A nanobody against a Micrococcales acyltransferase

The binder covered a surface of short strands and loops in the C-terminal half of the target, an acyltransferase from Micrococcales (possibly one domain of the protein). Prolines and valines lay there among polar and charged side chains.

Target sequence: MTRNTLEARGPLVLKTISPGAGIEIGEDSGLTSVTISASSWITIGQRVLVGAGVLITDSDHHVVAADPVELRRHSGLPTPAARNRVVIEDDVFIGARAIVLKGVTIGRGSVIGAGSVVASNVPPGVIAAGNPCRVIATLKDFPV

Starting nanobody (VHH): EVQLVESGGGLVQAGGSLRLSCVASGIDISDDQMAWYRQPPGNERDWVATIDGGDTQYADSVKGRFTVSRDNAKNTLYLQMNSLEPEDTATYYCWDSEYIIWGQGTLVTVSS

Here is the predicted structure of the unmutated complex.
């Protein structure tokens, strides 16, 4: 795993919560008071800007089951799965206080509006926002 | 090896329809997020439509006129384009998120 210059501002929480879990952050990326919690794998590309208070996670943190109280309290952490990985591609901007959930890929150059909940993939070169996060526009003058 | 091949472009009069196909080879596109983009002459590529599982999204300029769909058995992505306008003239590209690949493009020309 290549370490590079990471510009972090304020408290940064990076957690790997399962054996074999990993977090990769590419060159020239900047994170401000971000929490990243990995039970499988979270990749952040090059030149990514992540705003204050963003949470990025590839885990539900508890088992989701038909009897949620008993199973969630007594089953421990969910089994990590490759399909739960999170990928933030190069040149992405994630606005403050957004939440990025398991299994999401945010495509190159896309902009995520502040406060968004990203539960589905975002294609490259777009502006997406909301809860649930949806594409609202093409990012003007960004070559994809 | 791995490629996406678009077809179905051509010359059509305004108000007409075309169906574009994007056939994938060397990869299985089932359940991949895929998208259509278009590049008008002299301009950048613009996002047109996305399909991700059963969810579809469209650019405002094509909403209600274009429909993206997928046939997993044929490993093919489609773009049904209705009520075509001269502003829809562009080279249309398909894109796959898992493999981060583009097709070669198919030219659509809409004449007035």
């Amino acid at each position: 795993m290549t370490r590079n210059t990471l510009e972090a501002r304020g408290p940064l929480v990076l957690k790997t919560i399962s054996p074999g879990a990993g977090i990769e952050i590419g060159e020239d990326s900047g994170l401000t008071s971000v929490t990243i919690s990995a039970s499988s794998w979270i990749t952040i590309g090059q030149r990514v800007l992540v705003g204050a208070g963003v949470l990025i996670t590839d885990s539900d943190h508890h088992v989701v089951a038909a009897d949620p109280v008993e199973l969630r309290r007594h089953s421990g952490l969910p089994t990590p799965a490759a399909r739960n990985r999170v990928v933030i591609e190069d040149d992405v901007f994630i606005g403050a206080r957004a939440i990025v959930l398991k299994g999401v890929t945010i495509g190159r150059g896309s902009v995520i509006g502040a406060g968004s909940v990203v539960a589905s993939n975002v294609p490259p070169g777009v502006i997406a926002a909301g809860n649930p996060c949806r594409v609202i526009a093409t990012l003007k003058d960004f070559p994809v | 090896e791995v490629q996406l091949v678009e077809s179905g472009g051509g010359l059509v009069q305004a108000g007409g329809s075309l169906r574009l196909s994007c056939v994938a080879s060397g990869i299985d596109i089932s359940d991949d997020q895929m998208a259509w983009y278009r590049q008008p002459p002299g301009n950048e590529r613009d996002w047109v439509a996305t399909i991700d599982g059963g969810d579809t999204q469209y650019a405002d300029s094509v909403k209600g006129r274009f429909t993206v769909s997928r046939d997993n058995a044929k490993n093919t992505l489609y773009l049904q384009m209705n009520s075509l306008e001269p502003e829809d003239t562009a080279t249309y590209y398909c894109w796959d998120s898992e493999y981060i690949i583009w097709g070669q493009g198919t030219l659509v020309t809409v004449s007035s």

Residues are numbered sequentially along each chain, not by an antibody scheme. All structures and effects on binding came from prediction, and none was measured.

In the starting model, the binder's framework residues Tyr37, Glu44, Arg45 and Trp47 lay against the target's Pro124, Val126, Val135, Pro143 and Val144. From the binder's loops, Gln33 met target Asn121, Asp55 and Gln57 met Arg134, and Trp95 rested on Pro123 and Pro124. Each trial modified the running best, initially this design, and was compared with it.

Trial 1. In the binder's CDR2, Thr50, which grazed the target's Pro123, was changed to Lys. The predicted loss was large, and the starting design remained the running best. The variant could not be placed confidently on the target. A long, charged side chain was probably hard to accommodate beside the nonpolar proline ring.

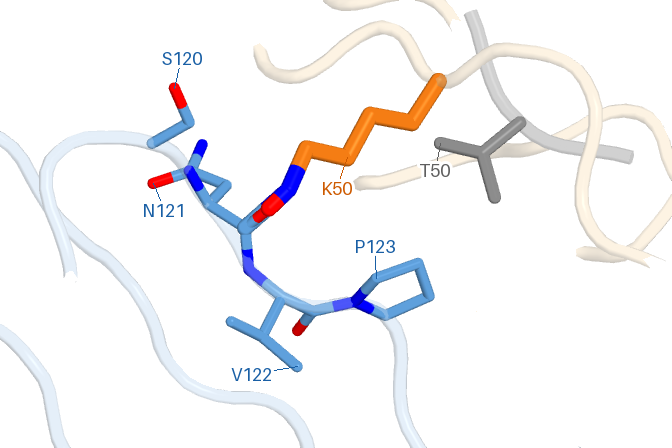
Thr50 to Lys near target Ser120 to Pro123, with the old side chain gray, the new one orange and target residues blue, as in all close-ups. Here and below, any dashes link polar atoms that lie close in one sampled model; the description keeps to bonds found in a majority of the models.

Trial 2. The replacement Asp55 to Ala fell on a CDR2 residue that formed a salt bridge with the target's Arg134. It came out behind in the prediction and was dropped. No reliable pose emerged. Alanine cannot pair with arginine, so this single change suggested that the salt bridge helped hold the binder in place.

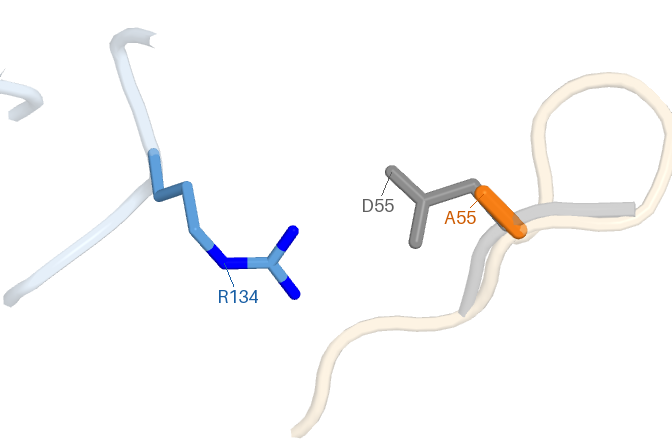
Asp55 to Ala near target Arg134, with the variant laid onto the earlier design's pose.

Trial 3. Two CDR1 replacements came together, Gln33 to Met and Met34 to Leu. Gln33 had lain against the target's Asn121 and hydrogen-bonded to its backbone, while Met34 had no stable contact. The modelled interaction got stronger, and both were carried forward. Met33 gave up the hydrogen bond but stretched along Asn121, Val122 and Pro123, and Leu34 stayed off the target. Broader nonpolar contact was a plausible cause, although neither replacement was tested alone.

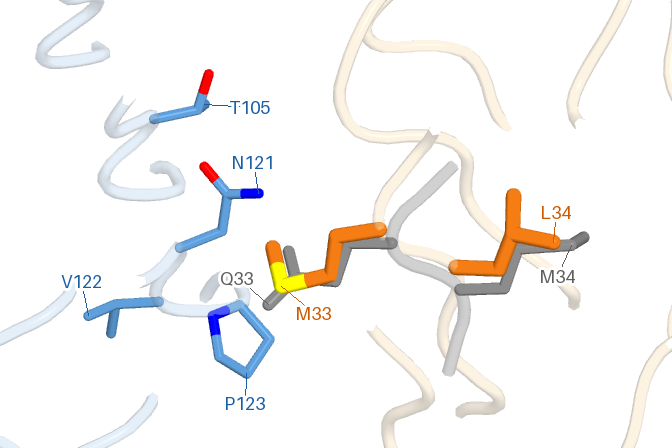
Gln33 to Met and Met34 to Leu, with target Thr105, Asn121, Val122 and Pro123.

Trial 4. Asp55 to Arg was paired with Ile100 to Phe in CDR3. The aspartate had bridged to the target's Arg134, and the isoleucine had rested on Glu89. The pair was computed to be unfavorable and was not kept. Phe100 still lay on Glu89, but Arg55 put a positive charge close to Arg134. Repulsion in place of attraction was the likelier explanation.

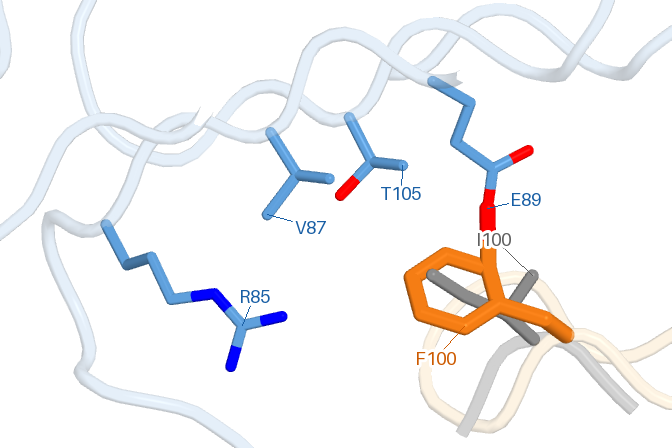
Ile100 to Phe, with target Arg85, Val87, Glu89 and Thr105.

Trial 5. Met33 to Gly and Asp52 to Gln altered two neighbors of the target's Asn121. Met33 had covered Asn121 through Pro123, and Asp52, in CDR2, had hydrogen-bonded to Asn121. The prediction hardly moved, so the running best stood. Gly33 only brushed Asn121, whereas Gln52 lay against Ser120 and Asn121 and bonded to the latter's backbone. Added contact at one position may have offset the contact removed at the other.

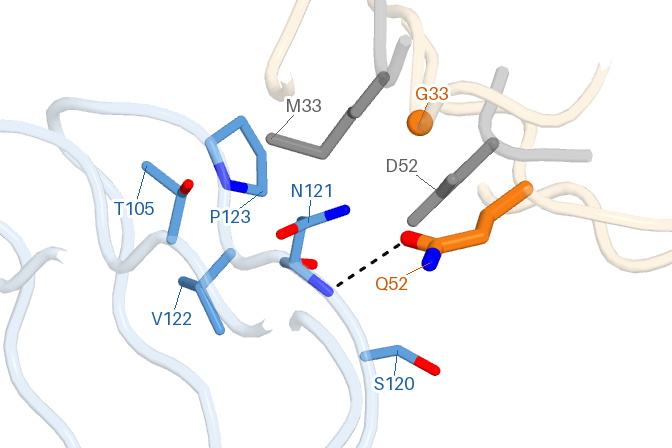
Asp52 to Gln and Met33 to Gly, with target Thr105 and Ser120 to Pro123.

Trial 6. Asp55 to Glu lengthened the partner of the target's Arg134 by one carbon. Predicted binding was essentially unchanged, and Asp55 was retained. The glutamate formed the same salt bridge, suggesting that charge mattered more here than exact reach.

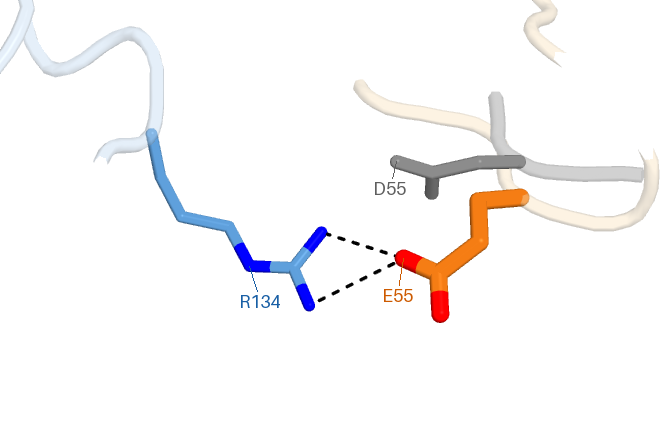
Asp55 to Glu beside target Arg134.

Trial 7. Thr56 to Gly in CDR2 accompanied Ile100 to Ala. Thr56 had skimmed the target's Arg134, and Ile100 had leaned on Glu89. The result was a predicted loss, and both were discarded. The binder's position became uncertain. Glycine may have loosened the loop carrying Asp55, or alanine may have left too little contact in CDR3, but the trial could not distinguish these.

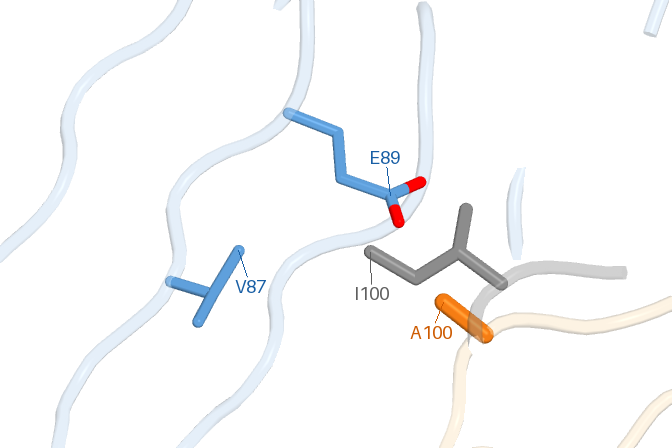
Ile100 to Ala, with target Val87 and Glu89.

Trial 8. Gly54, a CDR2 residue with no lasting target contact, became Ser. This came out ahead in the prediction and joined the running best. Ser54 made no lasting contact either, so the contacts did not explain the gain. Serine allows fewer backbone conformations than glycine and might have steadied the loop next to Asp55.

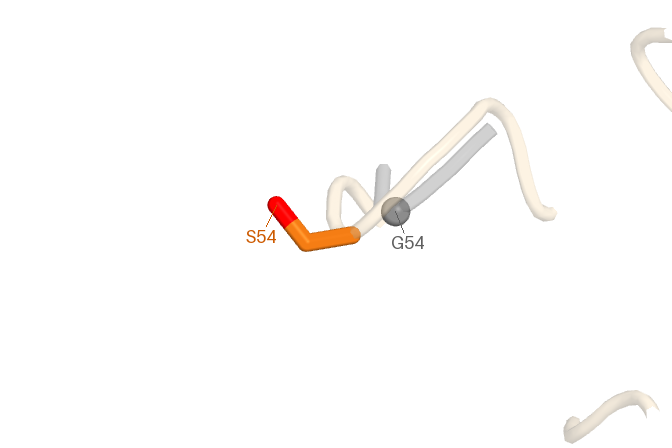
Gly54 to Ser, with no target residue close enough to be drawn.

Trial 9. Asp55 to Glu returned, now with Ser97 to Arg in CDR3. Asp55 had paired with the target's Arg134, while Ser97 had made a backbone hydrogen bond to Thr105 and both touched and bonded to Asn121. The modelled interaction got much weaker, and the running best was unchanged. No dependable pose was found. Since Glu55 alone had been neutral, suspicion fell on Arg97, probably too bulky for the space by Thr105 and Asn121.

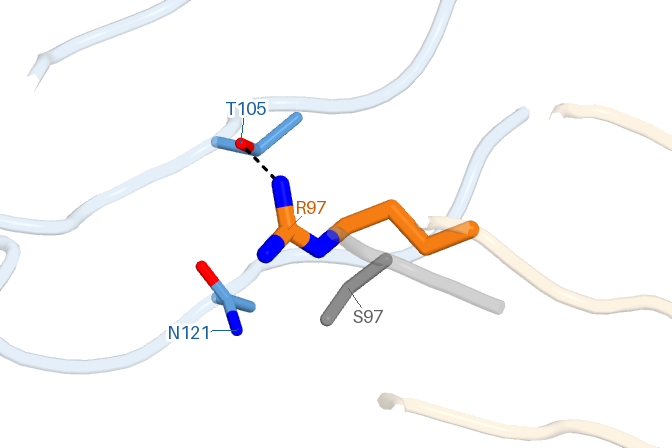
Ser97 to Arg, with target Thr105 and Asn121.

Trial 10. Asp55 to Asn and Gln57 to Glu moved a negative charge along CDR2. Beside the salt bridge from Asp55, Gln57 had lain on the target's Arg134 and Val135 and bonded to the Val135 backbone. A large predicted loss ruled the pair out. Asn55 had no stable contact, Glu57 barely reached Arg134, and the binder shifted, losing the bond from Ser97 to Thr105. The relocated charge apparently could not substitute for the original salt bridge and backbone bond.

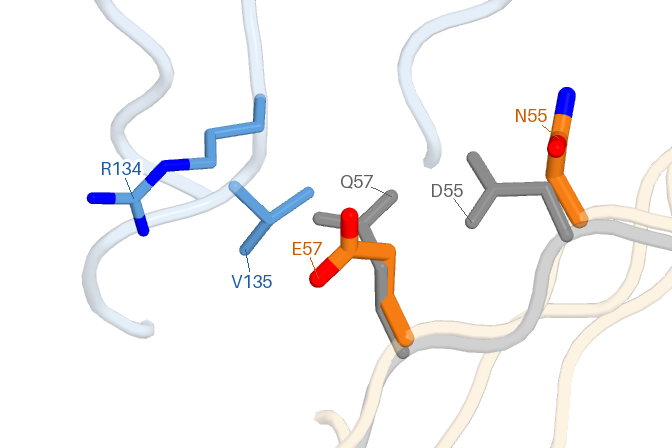
Gln57 to Glu and Asp55 to Asn, with target Arg134 and Val135.

Trial 11. Ala35 in CDR1, in light contact with the target's Pro123, was changed to Asn. This was computed to be strongly unfavorable, so alanine stayed. The model gave no trustworthy placement. A larger, polar group presumably fitted poorly against a proline ring that offered it no hydrogen bonds.

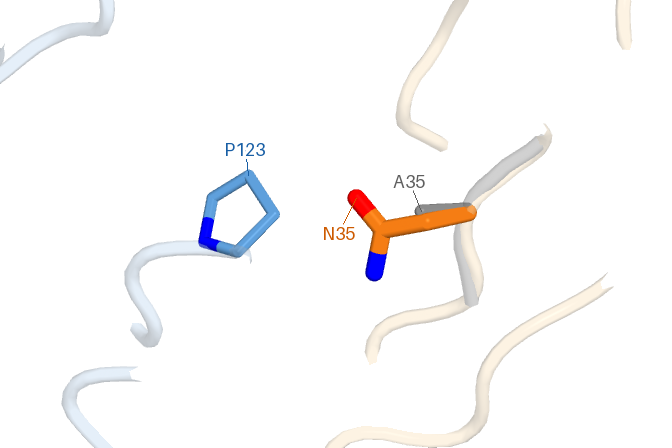
Ala35 to Asn near target Pro123, with the variant laid onto the earlier design's pose.

Trial 12. Ser97 to Asn and Ile100 to Arg both changed CDR3. Ser97 had bonded to the target's Thr105 and Asn121, and Ile100 now lay across Val87, Glu89 and Thr105. The pair brought a predicted gain and was adopted. Arg100 formed a salt bridge with Glu89, while Asn97 only grazed Thr105, Asn121 and Val122. The binder's Asp46 picked up target Thr138, though Met33 lost Val122, and Tyr37 and Trp95 lost Pro123. The new charge pair may have outweighed those losses.

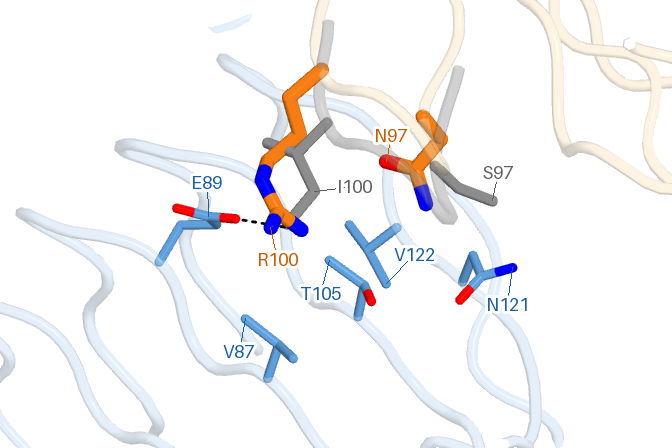
Ile100 to Arg and Ser97 to Asn, with target Val87, Glu89, Thr105, Asn121 and Val122.

Trial 13. Thr50 to Phe was combined with Asp52 to Thr. The old residues had made only glancing contact, with the target's Pro123 and Asn121 respectively. The variant came out far behind in the prediction and was set aside. Phe50 pressed on Asn121 and Pro123, Thr52 brushed Asn121, and the pose shifted. Binder Trp102 gained target Phe142, but framework contacts with Thr138, Pro143 and Val144 vanished, and Arg100 approached the target's like-charged Arg108. The bulky ring may have levered the binder out of position.

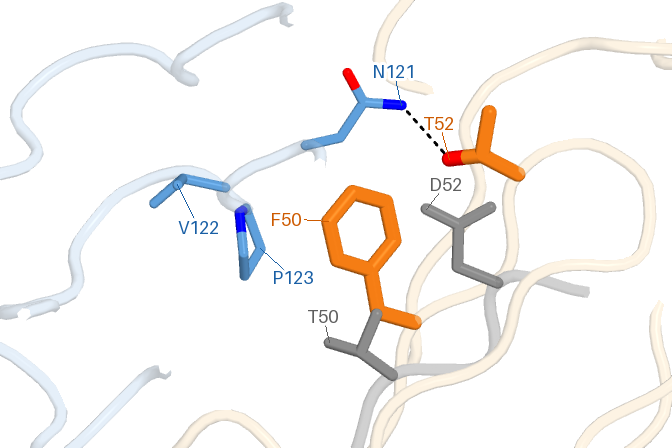
Thr50 to Phe and Asp52 to Thr, with target Asn121, Val122 and Pro123.

Trial 14. The next replacements were Asp52 to Glu and Ala59 to Asn, both in CDR2. Asp52 had barely reached the target's Asn121, and Ala59 had no steady partner. They were computed to be favorable and entered the running best. Glu52 lay against Asn121 and hydrogen-bonded to its side chain and backbone. Asn59 skimmed target Thr138, which also gained a hydrogen bond from Asp46 and contact with Trp47. Glutamate's extra reach probably helped, but the changes around Thr138 could have contributed too.

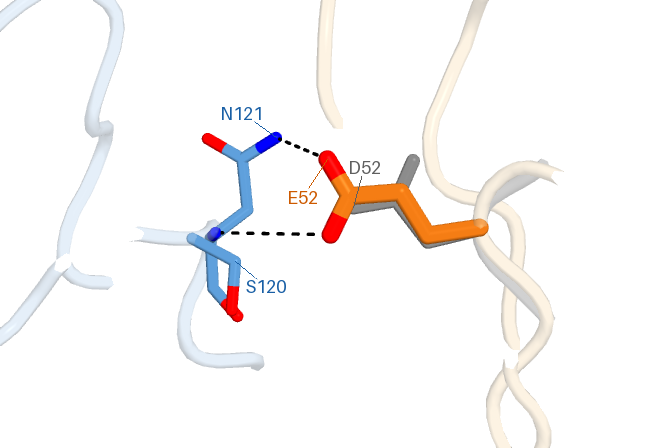
Asp52 to Glu, with target Ser120 and Asn121.

Trial 15. Asn97 to Ser restored the original residue where asparagine had come to touch and hydrogen-bond to the target's Asn121. The modelled interaction strengthened, and serine was kept. Ser97 touched Asn121 and recovered its backbone bond to Thr105. Met33 regained Val122 and Tyr37 regained Pro123, although Arg100 now sat near the target's positive Arg85. The smaller side chain seemed to let the binder settle closer, which also hinted that Arg100 had driven the gain in trial 12.

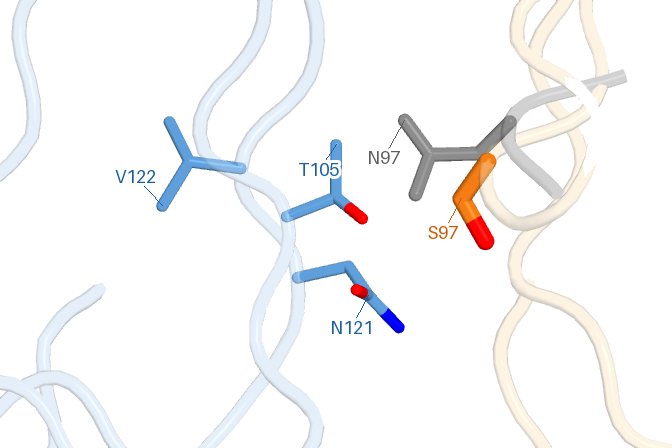
Asn97 to Ser, with target Thr105, Asn121 and Val122.

Trial 16. Met33 to Phe came with Trp95 to Met in CDR3. Met33 had spanned the target's Asn121 to Pro123, and Trp95 had rested on Pro124. The predicted loss was large, and neither was retained. Both new residues kept those partners, but Tyr37 lost Pro123 and Ser97 lost Thr105 and Asn121. A rigid ring at 33, or removal of the broad indole at 95, may have disturbed how the neighboring residues sat.

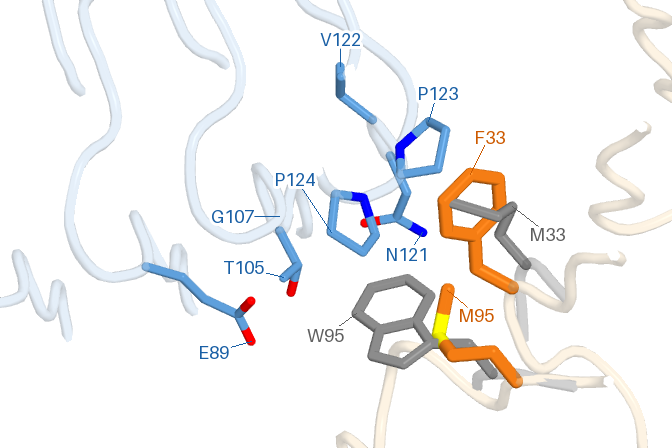
Met33 to Phe and Trp95 to Met, with target Glu89, Thr105, Gly107 and Asn121 to Pro124.

Trial 17. Met33 to Leu was tried with Glu98 to Gln in CDR3. Met33 had covered the target's Asn121 to Pro123, and Glu98 had held Arg85 by a salt bridge and a backbone hydrogen bond. The prediction was about level, leaving the running best in place. Leu33 kept Asn121 and Pro123, while Gln98 had no stable contact. Trp95 gained Pro123, Trp102 gained Pro124, and Arg100 was no longer near Arg85. Better packing and less repulsion may have balanced the missing salt bridge.

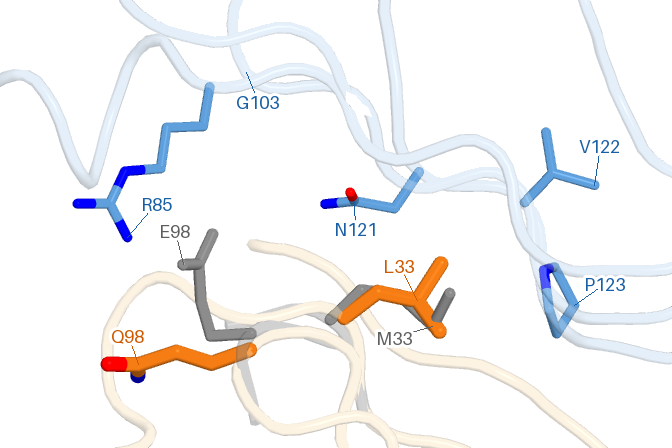
Met33 to Leu and Glu98 to Gln, with target Arg85, Gly103 and Asn121 to Pro123.

Trial 18. Thr50 to Glu was joined by Arg100 to Lys. Thr50 had sat against the target's Pro123, and Arg100 had lain over Val87, Glu89 and Thr105, close to Arg85. The modelled interaction weakened sharply, and both were rejected. Glu50 still touched Pro123, and Lys100 kept Val87 and Glu89. Asp46 gained Thr138 and Trp95 gained Pro123, but Trp47 lost Thr138 and Ser97 lost its bond to Thr105. A charge against the proline was the likelier cause, echoing trial 1, though Lys100 was not cleared.

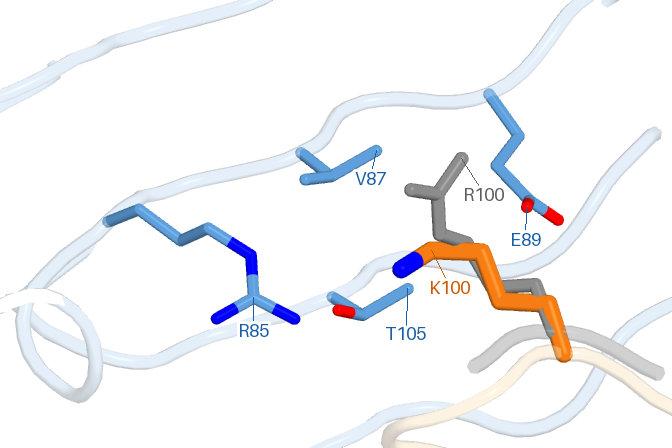
Arg100 to Lys, with target Arg85, Val87, Glu89 and Thr105.

The overall best was the design from trial 15, which came out far ahead of the start in the prediction and had a confidently modelled interface. It carried Gln33 to Met, Met34 to Leu, Asp52 to Glu, Gly54 to Ser, Ala59 to Asn and Ile100 to Arg.

Final sequence: EVQLVESGGGLVQAGGSLRLSCVASGIDISDDMLAWYRQPPGNERDWVATIEGSDTQYNDSVKGRFTVSRDNAKNTLYLQMNSLEPEDTATYYCWDSEYRIWGQGTLVTVSS

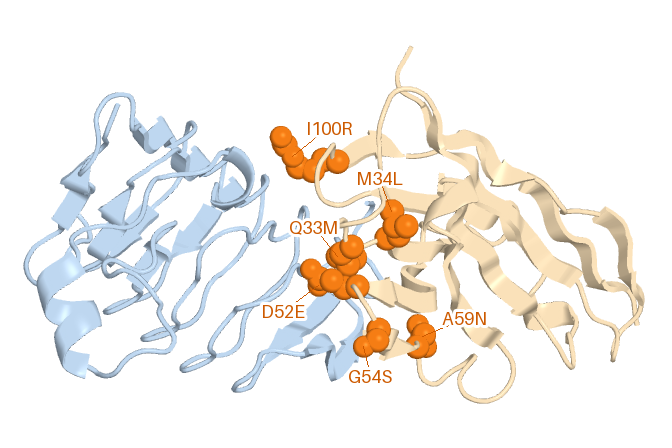
The final complex, with the target pale blue, the binder pale orange and side chains that differ from the start as orange spheres.

The predictions favored a close, mostly nonpolar fit over the target's Pro123, Pro124, Val126, Val135 and Val144, supplied by the binder's Met33, Tyr37, Arg45, Trp47 and Trp95. Beside Pro123 they favored the small Ala35 and Thr50, since every variant with a larger or charged residue there fared much worse.

Around that center, they favored an acid at binder position 55 for the target's Arg134, Gln57 for the Val135 backbone, a long polar residue at 52 for Asn121, and a small serine at 97 for Thr105. Ser54 helped without direct contact. Arg100 belonged to the best designs, although its salt bridge with Glu89 did not persist in the final model, and the pairing of Glu98 with Arg85 appeared dispensable. The changes to avoid, by these predictions, were crowding Pro123, removing or reversing the charge facing Arg134, and enlarging residue 97.